# Tuning a helical minibinder against an HxlR family regulator

The target was a DNA-binding HxlR family transcriptional regulator from Nonomuraea, possibly a single domain of it: MLVELGNGPRRFTQLERAIAGISRRMLTVSLRDLERNGLITRTVYPDSPPRVEYATTPLIEDIREPLEALTEWARLAAPAITAARRAYDGSADSHP

The starting design was an 82-residue minibinder: SSELKEAIEQLAETFETVGKADPEIKEAAKEAYKLFSEKVAELEDEDEEDEEDEALKAALVKILKSVKKNPEAFLELAKLLS

Predicted starting complex, target first:
Amino acid sequence: MLVELGNGPRRFTQLERAIAGISRRMLTVSLRDLERNGLITRTVYPDSPPRVEYATTPLIEDIREPLEALTEWARLAAPAITAARRAYDGSADSHP
Amino acid sequence: SSELKEAIEQLAETFETVGKADPEIKEAAKEAYKLFSEKVAELEDEDEEDEEDEALKAALVKILKSVKKNPEAFLELAKLLS
């Protein structure tokens, strides 16, 4: 697992590059949801030009164990779930 | 909290459906369910006086719904949190 926010603040483009296959829309929504729920902070530095960074909050440690266990399940199960869903969607009444 | 309990129940149904024949997936599901159930019980036992606990409950609901809806997207989110 890549240690992106756990190792210190990151900018949006650093996160986008570090997380293979993530879309900008998905990353934006995810960061917003995490910030809204207090799991990360968004800091604007008054540099020239301004710099925005994201970092985890201490709240993460309260859910670390269940989160890591769920992540491991998802890592193992996601290929099977994705394949099953693609097969279902592809078997819809189509006009080949 | 009823939203949180519902989210755990729906995740449990997903766990039962996926990977029944794969012992590694089954063990991972059992561990995840155990740890989430323990955290939920801890949060509900403490009552709603703590705003940090309410934020944790809301985050847990979002996490559980995300993994059910799209586990690949959830894995991307998890990389942000690790």
């Amino acid at each position: 697992m890549l240690v992106e926010l756990g190792n210190g603040p990151r900018r949006f483009t650093q996160l986008e590059r570090a997380i293979a296959g993530i879309s900008r829309r998905m990353l934006t929504v995810s960061l917003r949801d995490l910030e809204r729920n207090g799991l990360i902070t968004r800091t604007v530095y008054p540099d020239s030009p301004p710099r925005v960074e994201y970092a985890t909050t201490p709240l993460i440690e309260d859910i670390r164990e269940p989160l890591e266990a769920l992540t491991e399940w998802a890592r193992l199960a996601a290929p099977a779930i994705t394949a099953a869903r693609r097969a279902y969607d592809g078997s819809a009444d189509s006009h080949p | 909290s009823s939203e949180l309990k519902e989210a755990i129940e729906q995740l449990a149904e997903t766990f039962e459906t996926v990977g029944k024949a794969d012992p590694e997936i089954k063990e991972a599901a059992k561990e995840a369910y155990k740890l989430f159930s323990e955290k939920v019980a801890e949060l509900e036992d403490e009552d709603e006086e703590d705003e940090e606990d309410e934020a944790l409950k809301a985050a847990l609901v979002k996490i559980l719904k995300s993994v059910k809806k799209n586990p690949e997207a959830f894995l991307e989110l998890a990389k942000l949190l690790s």

The site was mostly helical. The binder's four helices lay against a target stretch running from Leu59 to Arg85, including the nonpolar Ile63, Pro66, Leu67, Leu70 and Trp73. Helices 3 and 4 also reached a neighboring target surface around Ile19, Leu27, Leu34 and Leu39.

All structures here were computed, so every effect on binding is a prediction rather than a measurement. Each design was built from the best one so far, called the parent, and compared with it.

## Design 1: L60F

Binder Leu60, in helix 3, rested against target Ile63. Replacing it with phenylalanine was predicted to diminish binding, and leucine stayed.

Phe60 still touched Ile63, while binder Val18 picked up target Ala77. The ring found no new partner, so it may have added bulk where leucine already fitted.

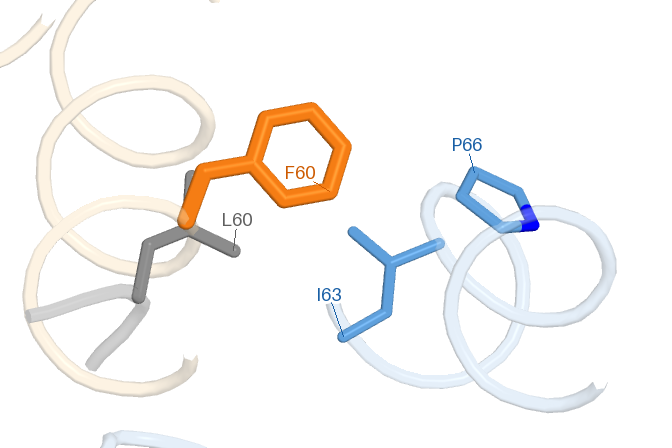
L60F beside target Ile63 and Pro66, with the old side chain in gray, the new one in orange and target residues in blue. Throughout, dashed lines are the polar contacts of just the one model drawn; some don't hold up in repeat predictions, and the text doesn't count them.

## Design 2: L35I/K39H/K69E

In binder helix 2, Leu35 lay on target Glu65 and Pro66, and Lys39 hydrogen-bonded to the backbone of target Asp62. Binder Lys69 bonded through its backbone to target Arg85. The combination underperformed in silico and was dropped.

Ile35 and Glu69 preserved their contacts, but His39 traded the hydrogen bond for contact with Pro66, and binder Phe15 lost target Leu70. Histidine may lack lysine's reach, although no substitution was tested alone.

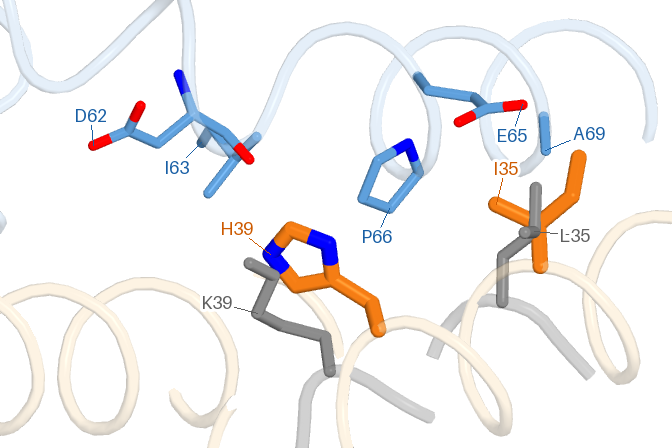
L35I and K39H near target Asp62, Glu65 and Pro66.

## Design 3: F36W

Binder Phe36, in helix 2, covered target Pro66 and Leu70. Tryptophan left predicted binding essentially unchanged, so the parent stood.

Trp36 kept both partners and hydrogen-bonded to the Pro66 backbone. Binder Leu80 and Ser82 also gained target Ser30 and Val3, respectively. The indole's hydrogen bond may only have repaid the cost of removing polar groups from water.

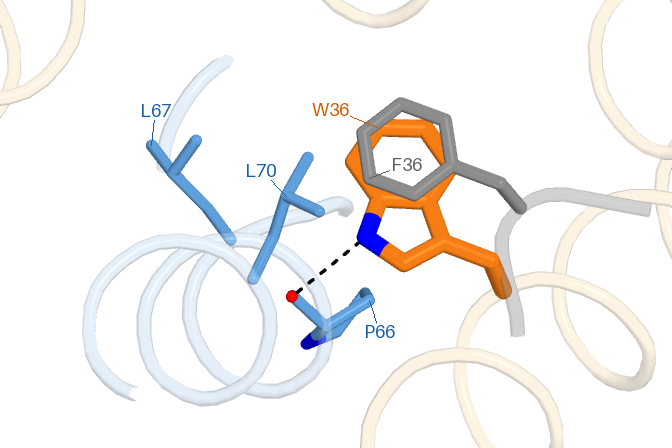
F36W with target Pro66, Leu67 and Leu70.

## Design 4: F15Y/E52T/L81V

Binder Phe15, in helix 1, touched target Leu70 and Trp73, while Glu52 in helix 3 sat near the like-charged target Asp62. Leu81 in helix 4 met target Leu34, Ile60 and Leu67. This design underperformed badly in silico and was discarded.

It could not be placed reliably on the target, so contacts cannot explain the result. A buried hydroxyl at position 15 and a shortened side chain at 81 are both plausible causes.

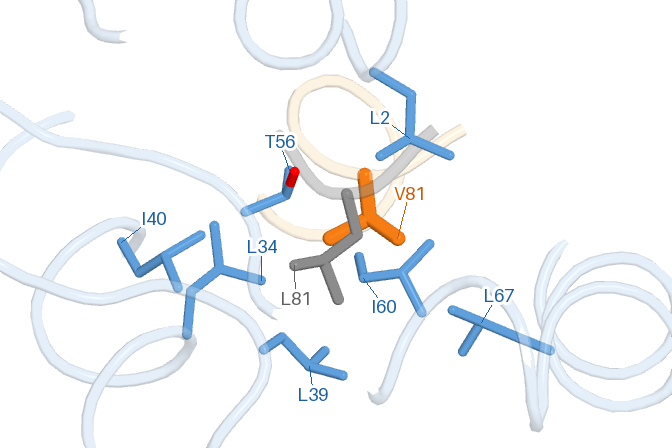
L81V with target residues including Leu34, Leu39, Ile60 and Leu67.

## Design 5: A58S

Binder Ala58, in helix 3, had no consistent contact with the target. Serine performed about as well in silico and was not adopted.

Ser58 hydrogen-bonded to target Asn37. Water can satisfy both groups too, which may be why pairing them brought no clear gain.

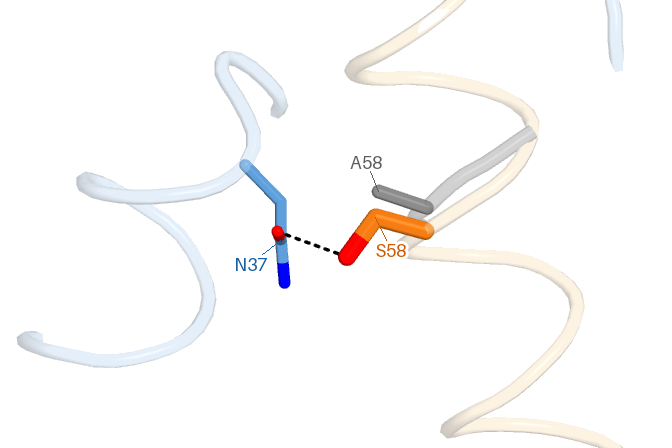
A58S next to target Asn37.

## Design 6: T14L/E76Y

Binder Thr14, in helix 1, touched target Trp73, and Glu76 in helix 4 only grazed target Ile19 and Ile22. Together the substitutions were predicted to boost binding, and this design became the parent.

Leu14 spanned target Trp73 and Ile81, while Tyr76 spread over target Ile19, Gly21, Ile22 and Met26. The added nonpolar coverage probably outweighed a lost hydrogen bond between binder Glu72 and target Thr82. Either substitution could have supplied the gain.

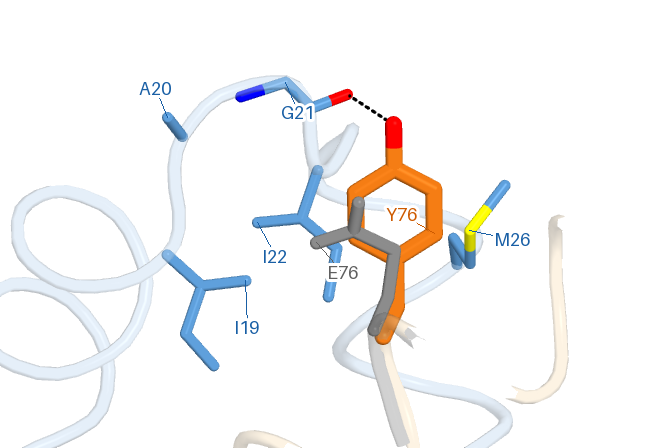
E76Y beside the target's Ile19 to Ile22 loop and Met26.

## Design 7: E72K/L80I/S82Q

In binder helix 4, Glu72 formed a salt bridge with target Arg86, and Leu80 sat among target Leu15, Ile19, Leu27, Leu31 and Leu34. The binder's terminal Ser82 brushed target Glu4 and Arg64. The new design outperformed its parent in silico, and all three substitutions were carried forward.

Lys72 gave up the salt bridge and hardly met the target. Ile80 contacted target Leu5, Ile19, Leu27 and Leu34, with a backbone hydrogen bond to Leu5. Gln82 lay against target Glu4 and made a backbone bond to target Gly6. A better-secured binder tail may explain the gain, though these backbone pairings did not persist in every later model.

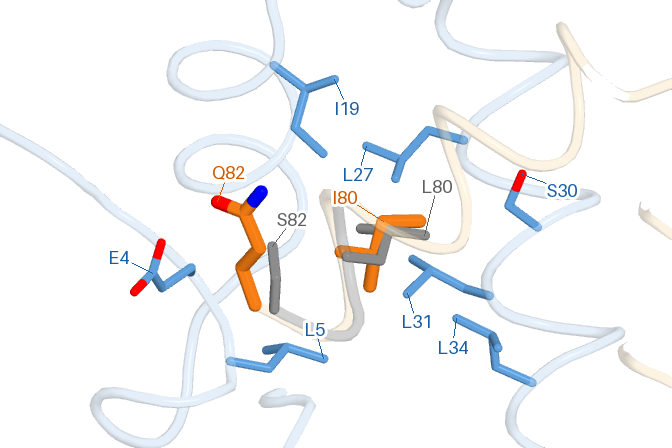
L80I and S82Q with target Glu4, Leu5, Ile19, Leu27 and Leu34.

## Design 8: Y76K

Binder Tyr76 lay across target loop residues Ile19, Gly21 and Ile22. Lysine made no appreciable difference to predicted binding, and tyrosine was retained.

Lys76 touched target Gly21 and Met26 and hydrogen-bonded to the Gly21 backbone. Its long carbon chain and polar tip apparently stood in for the ring, suggesting that aromaticity was optional here.

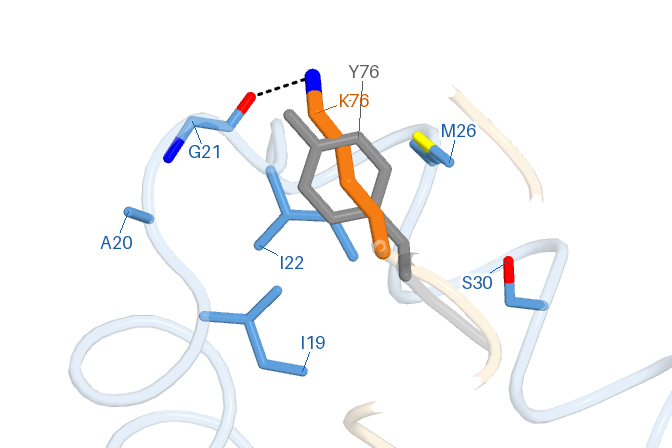
Y76K near target Ile19, Gly21, Ile22 and Met26.

## Design 9: L35Y/Y76G

Binder Leu35 contacted target Glu65 and Pro66, while binder Tyr76 covered the target loop around Gly21. Changing both was predicted to diminish binding sharply, so neither change was kept.

Tyr35 had the same partners as leucine, but Gly76 lost hold of the loop. Binder Leu56 and Gln82 also parted from target Ile63 and Gly6, respectively. Glycine removes a side chain and tends to destabilize helices, making it a likely contributor, though crowding by Tyr35 cannot be excluded.

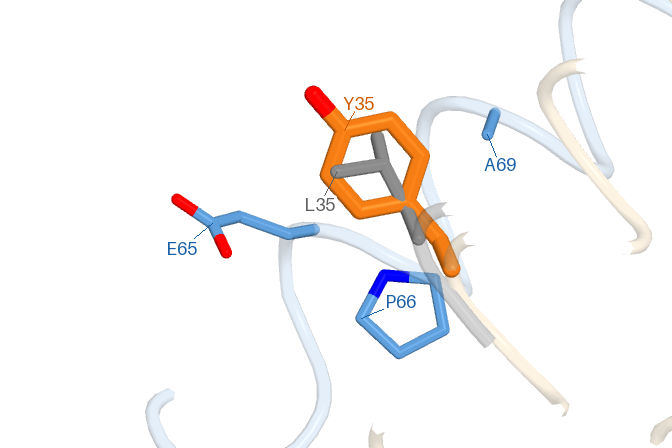
L35Y with target Glu65, Pro66 and Ala69.

## Design 10: K62F

Binder Lys62, in helix 3, leaned on target Asn37. With phenylalanine there, the design outperformed the parent by a wide margin in silico and replaced it.

Phe62 kept Asn37 and added target Asp33 and Leu39. As the only substitution, it earned the credit. A broad, rigid ring probably covered this partly polar patch and its leucine better than a flexible, charged chain.

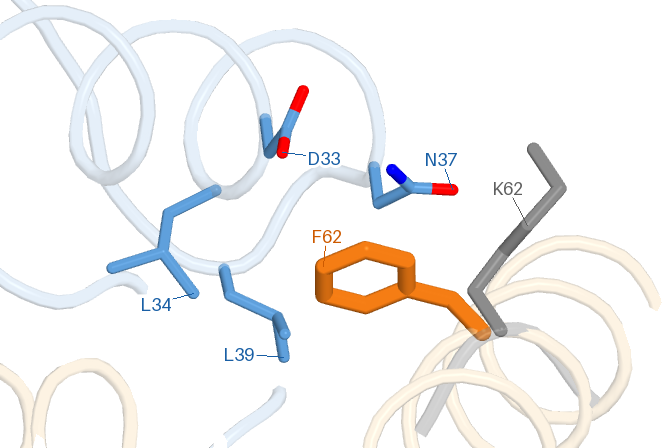
K62F beside target Asp33, Leu34, Asn37 and Leu39.

## Design 11: F62I

Binder Phe62 spanned target Asp33, Asn37 and Leu39. Isoleucine was predicted to diminish binding greatly, and the ring stayed.

Ile62 reached only Asn37, and binder Glu52 came near the like-charged target Asp62. Hydrophobicity alone seemed insufficient, presumably because the shorter, branched side chain could not span the patch.

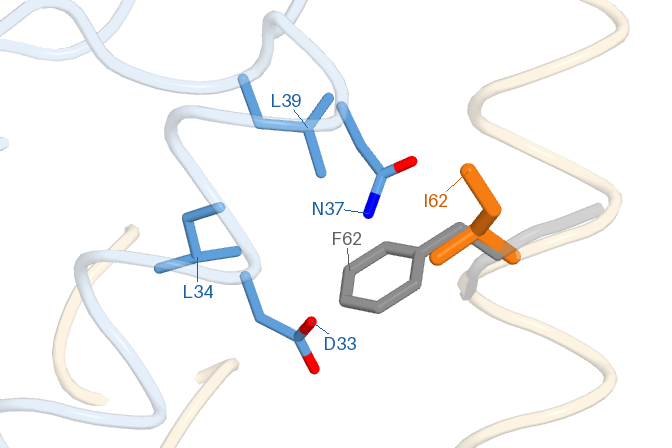
F62I with target Asp33, Leu34, Asn37 and Leu39.

## Design 12: P71I/K79E

In binder helix 4, Pro71 touched target Ala78 and Ile81, and Lys79 touched target Ile19. The pair roughly matched the parent in silico and was not carried forward.

Ile71 added target Trp73, Ala74 and Ala77, but binder Lys68 and Lys69 lost their backbone bonds to target Arg85. Glu79 kept Ile19 while sitting near the negative charge of target Glu4. These gains and losses may have canceled.

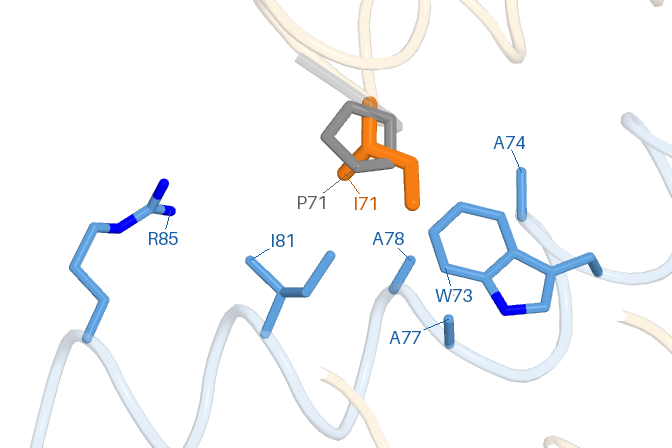
P71I with target Trp73, Ala74, Ala77, Ala78, Ile81 and Arg85.

## Design 13: A29G/F62K

Binder Ala29, in helix 2, skimmed target Trp73, while binder Phe62 covered target Asp33, Asn37 and Leu39. In silico, this design underperformed severely and was set aside.

Gly29 remained marginal to the interface, and Lys62 held only Asn37. Undoing design 10 could account for the drop by itself, although glycine may also have loosened helix 2.

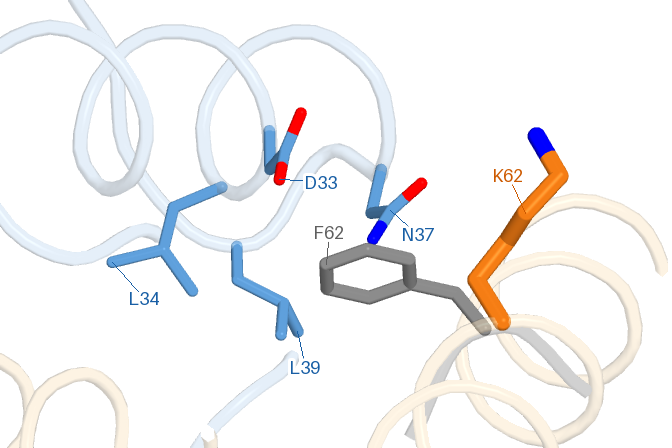
F62K near target Asp33, Leu34, Asn37 and Leu39.

## Design 14: P71V/F74L

Binder Pro71 met target Ala78 and Ile81, and Phe74, a turn along helix 4, nestled among target Leu67, Leu70, Thr71 and Ala74. The substitutions were predicted to diminish binding substantially, leaving the parent in place.

Val71 added target Ala74, whereas binder Leu74 retained only target Leu70. Since design 12 had tolerated a branched residue at position 71, losing the ring was the likelier cause.

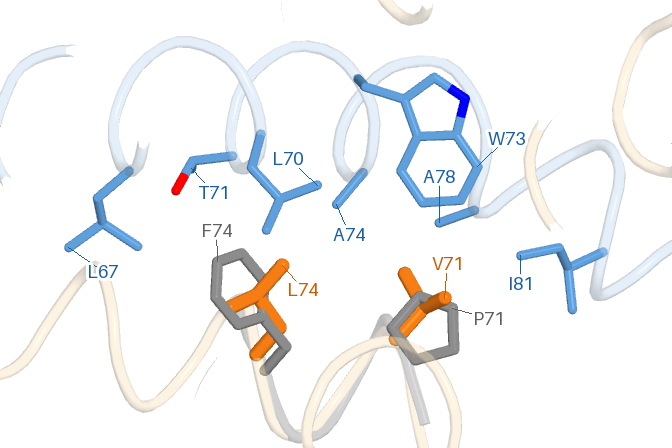
P71V and F74L with target Leu67, Leu70, Thr71, Ala74, Ala78 and Ile81.

## Design 15: F74A/I80L

Binder Phe74 lay against target Leu67, Leu70, Thr71 and Ala74, and binder Ile80 against target Ile19, Leu27 and Leu34. The resulting design underperformed heavily in silico and was rejected.

Binder Ala74 touched only target Leu70, while Leu80 kept its partners and added target Leu15. Binder Phe62 also slipped off target Asn37 and Leu39. Earlier parents had carried Leu80, so the missing ring is the stronger suspect, though it was not removed in isolation.

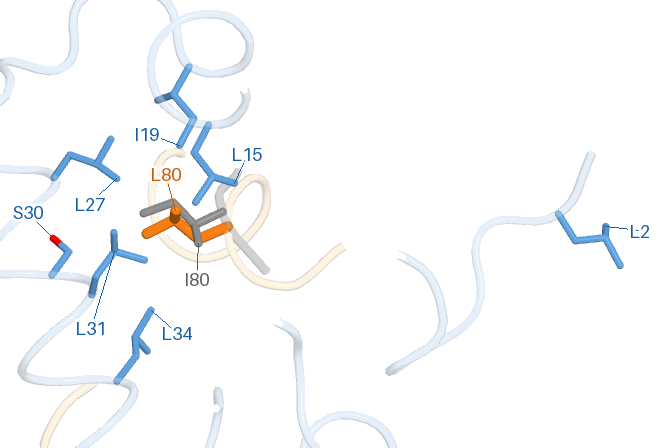
I80L among target Leu15, Ile19, Leu27 and Leu34.

## Design 16: L81G

Binder Leu81, at the end of helix 4, sat in a cluster of target Leu34, Leu39, Ile60 and Leu67. Glycine was predicted to diminish binding drastically and was not kept.

Gly81 made no lasting contact, and binder Ile80 lost target Ile19, Leu27 and Leu34. New backbone bonds to target Met1 and Leu2 did not compensate. Leu81 probably anchored this whole end of the helix.

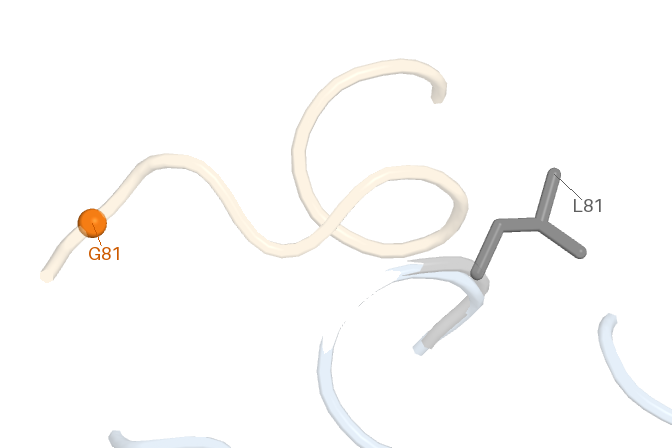
L81G, with the parent binder overlaid on the new pose.

## The final design and what the target favors

Design 10 was best overall, carrying T14L/K62F/E72K/E76Y/L80I/S82Q and far outperforming the start in silico, with a confidently modeled interface: SSELKEAIEQLAELFETVGKADPEIKEAAKEAYKLFSEKVAELEDEDEEDEEDEALKAALVFILKSVKKNPKAFLYLAKILQ

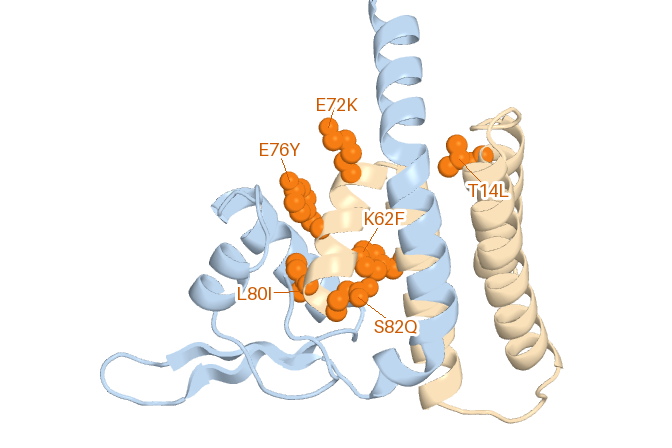
The final complex, with the target in pale blue, the binder in pale orange and side chains changed from the start as orange spheres.

The predictions favor large nonpolar side chains shaped to their sites. The clearest cases, each isolated by a single substitution, were binder Phe62 across target Asp33, Asn37 and Leu39, and binder Leu81 in the cluster around target Leu34 and Leu67. Binder Phe74 appeared similarly important, although that evidence came from paired substitutions.

Around these anchors, the favored design placed binder Leu14, Phe15, Leu35, Phe36 and Leu60 along the target surface from Ile63 to Ile81, with binder Lys39 bonding to the backbone of target Asp62. Binder Ile80 covered target Ile19, Leu27 and Leu34. Binder position 76 accepted either tyrosine or lysine, both long enough to reach the target loop at Gly21.

The models argue against shrinking the anchors, using lysine or isoleucine at binder position 62, enlarging Leu60 to phenylalanine, or putting glycine at helical contact positions. Extra hydrogen bonds from binder positions 36 and 58 brought no clear predicted benefit, so well-fitted nonpolar coverage should come first.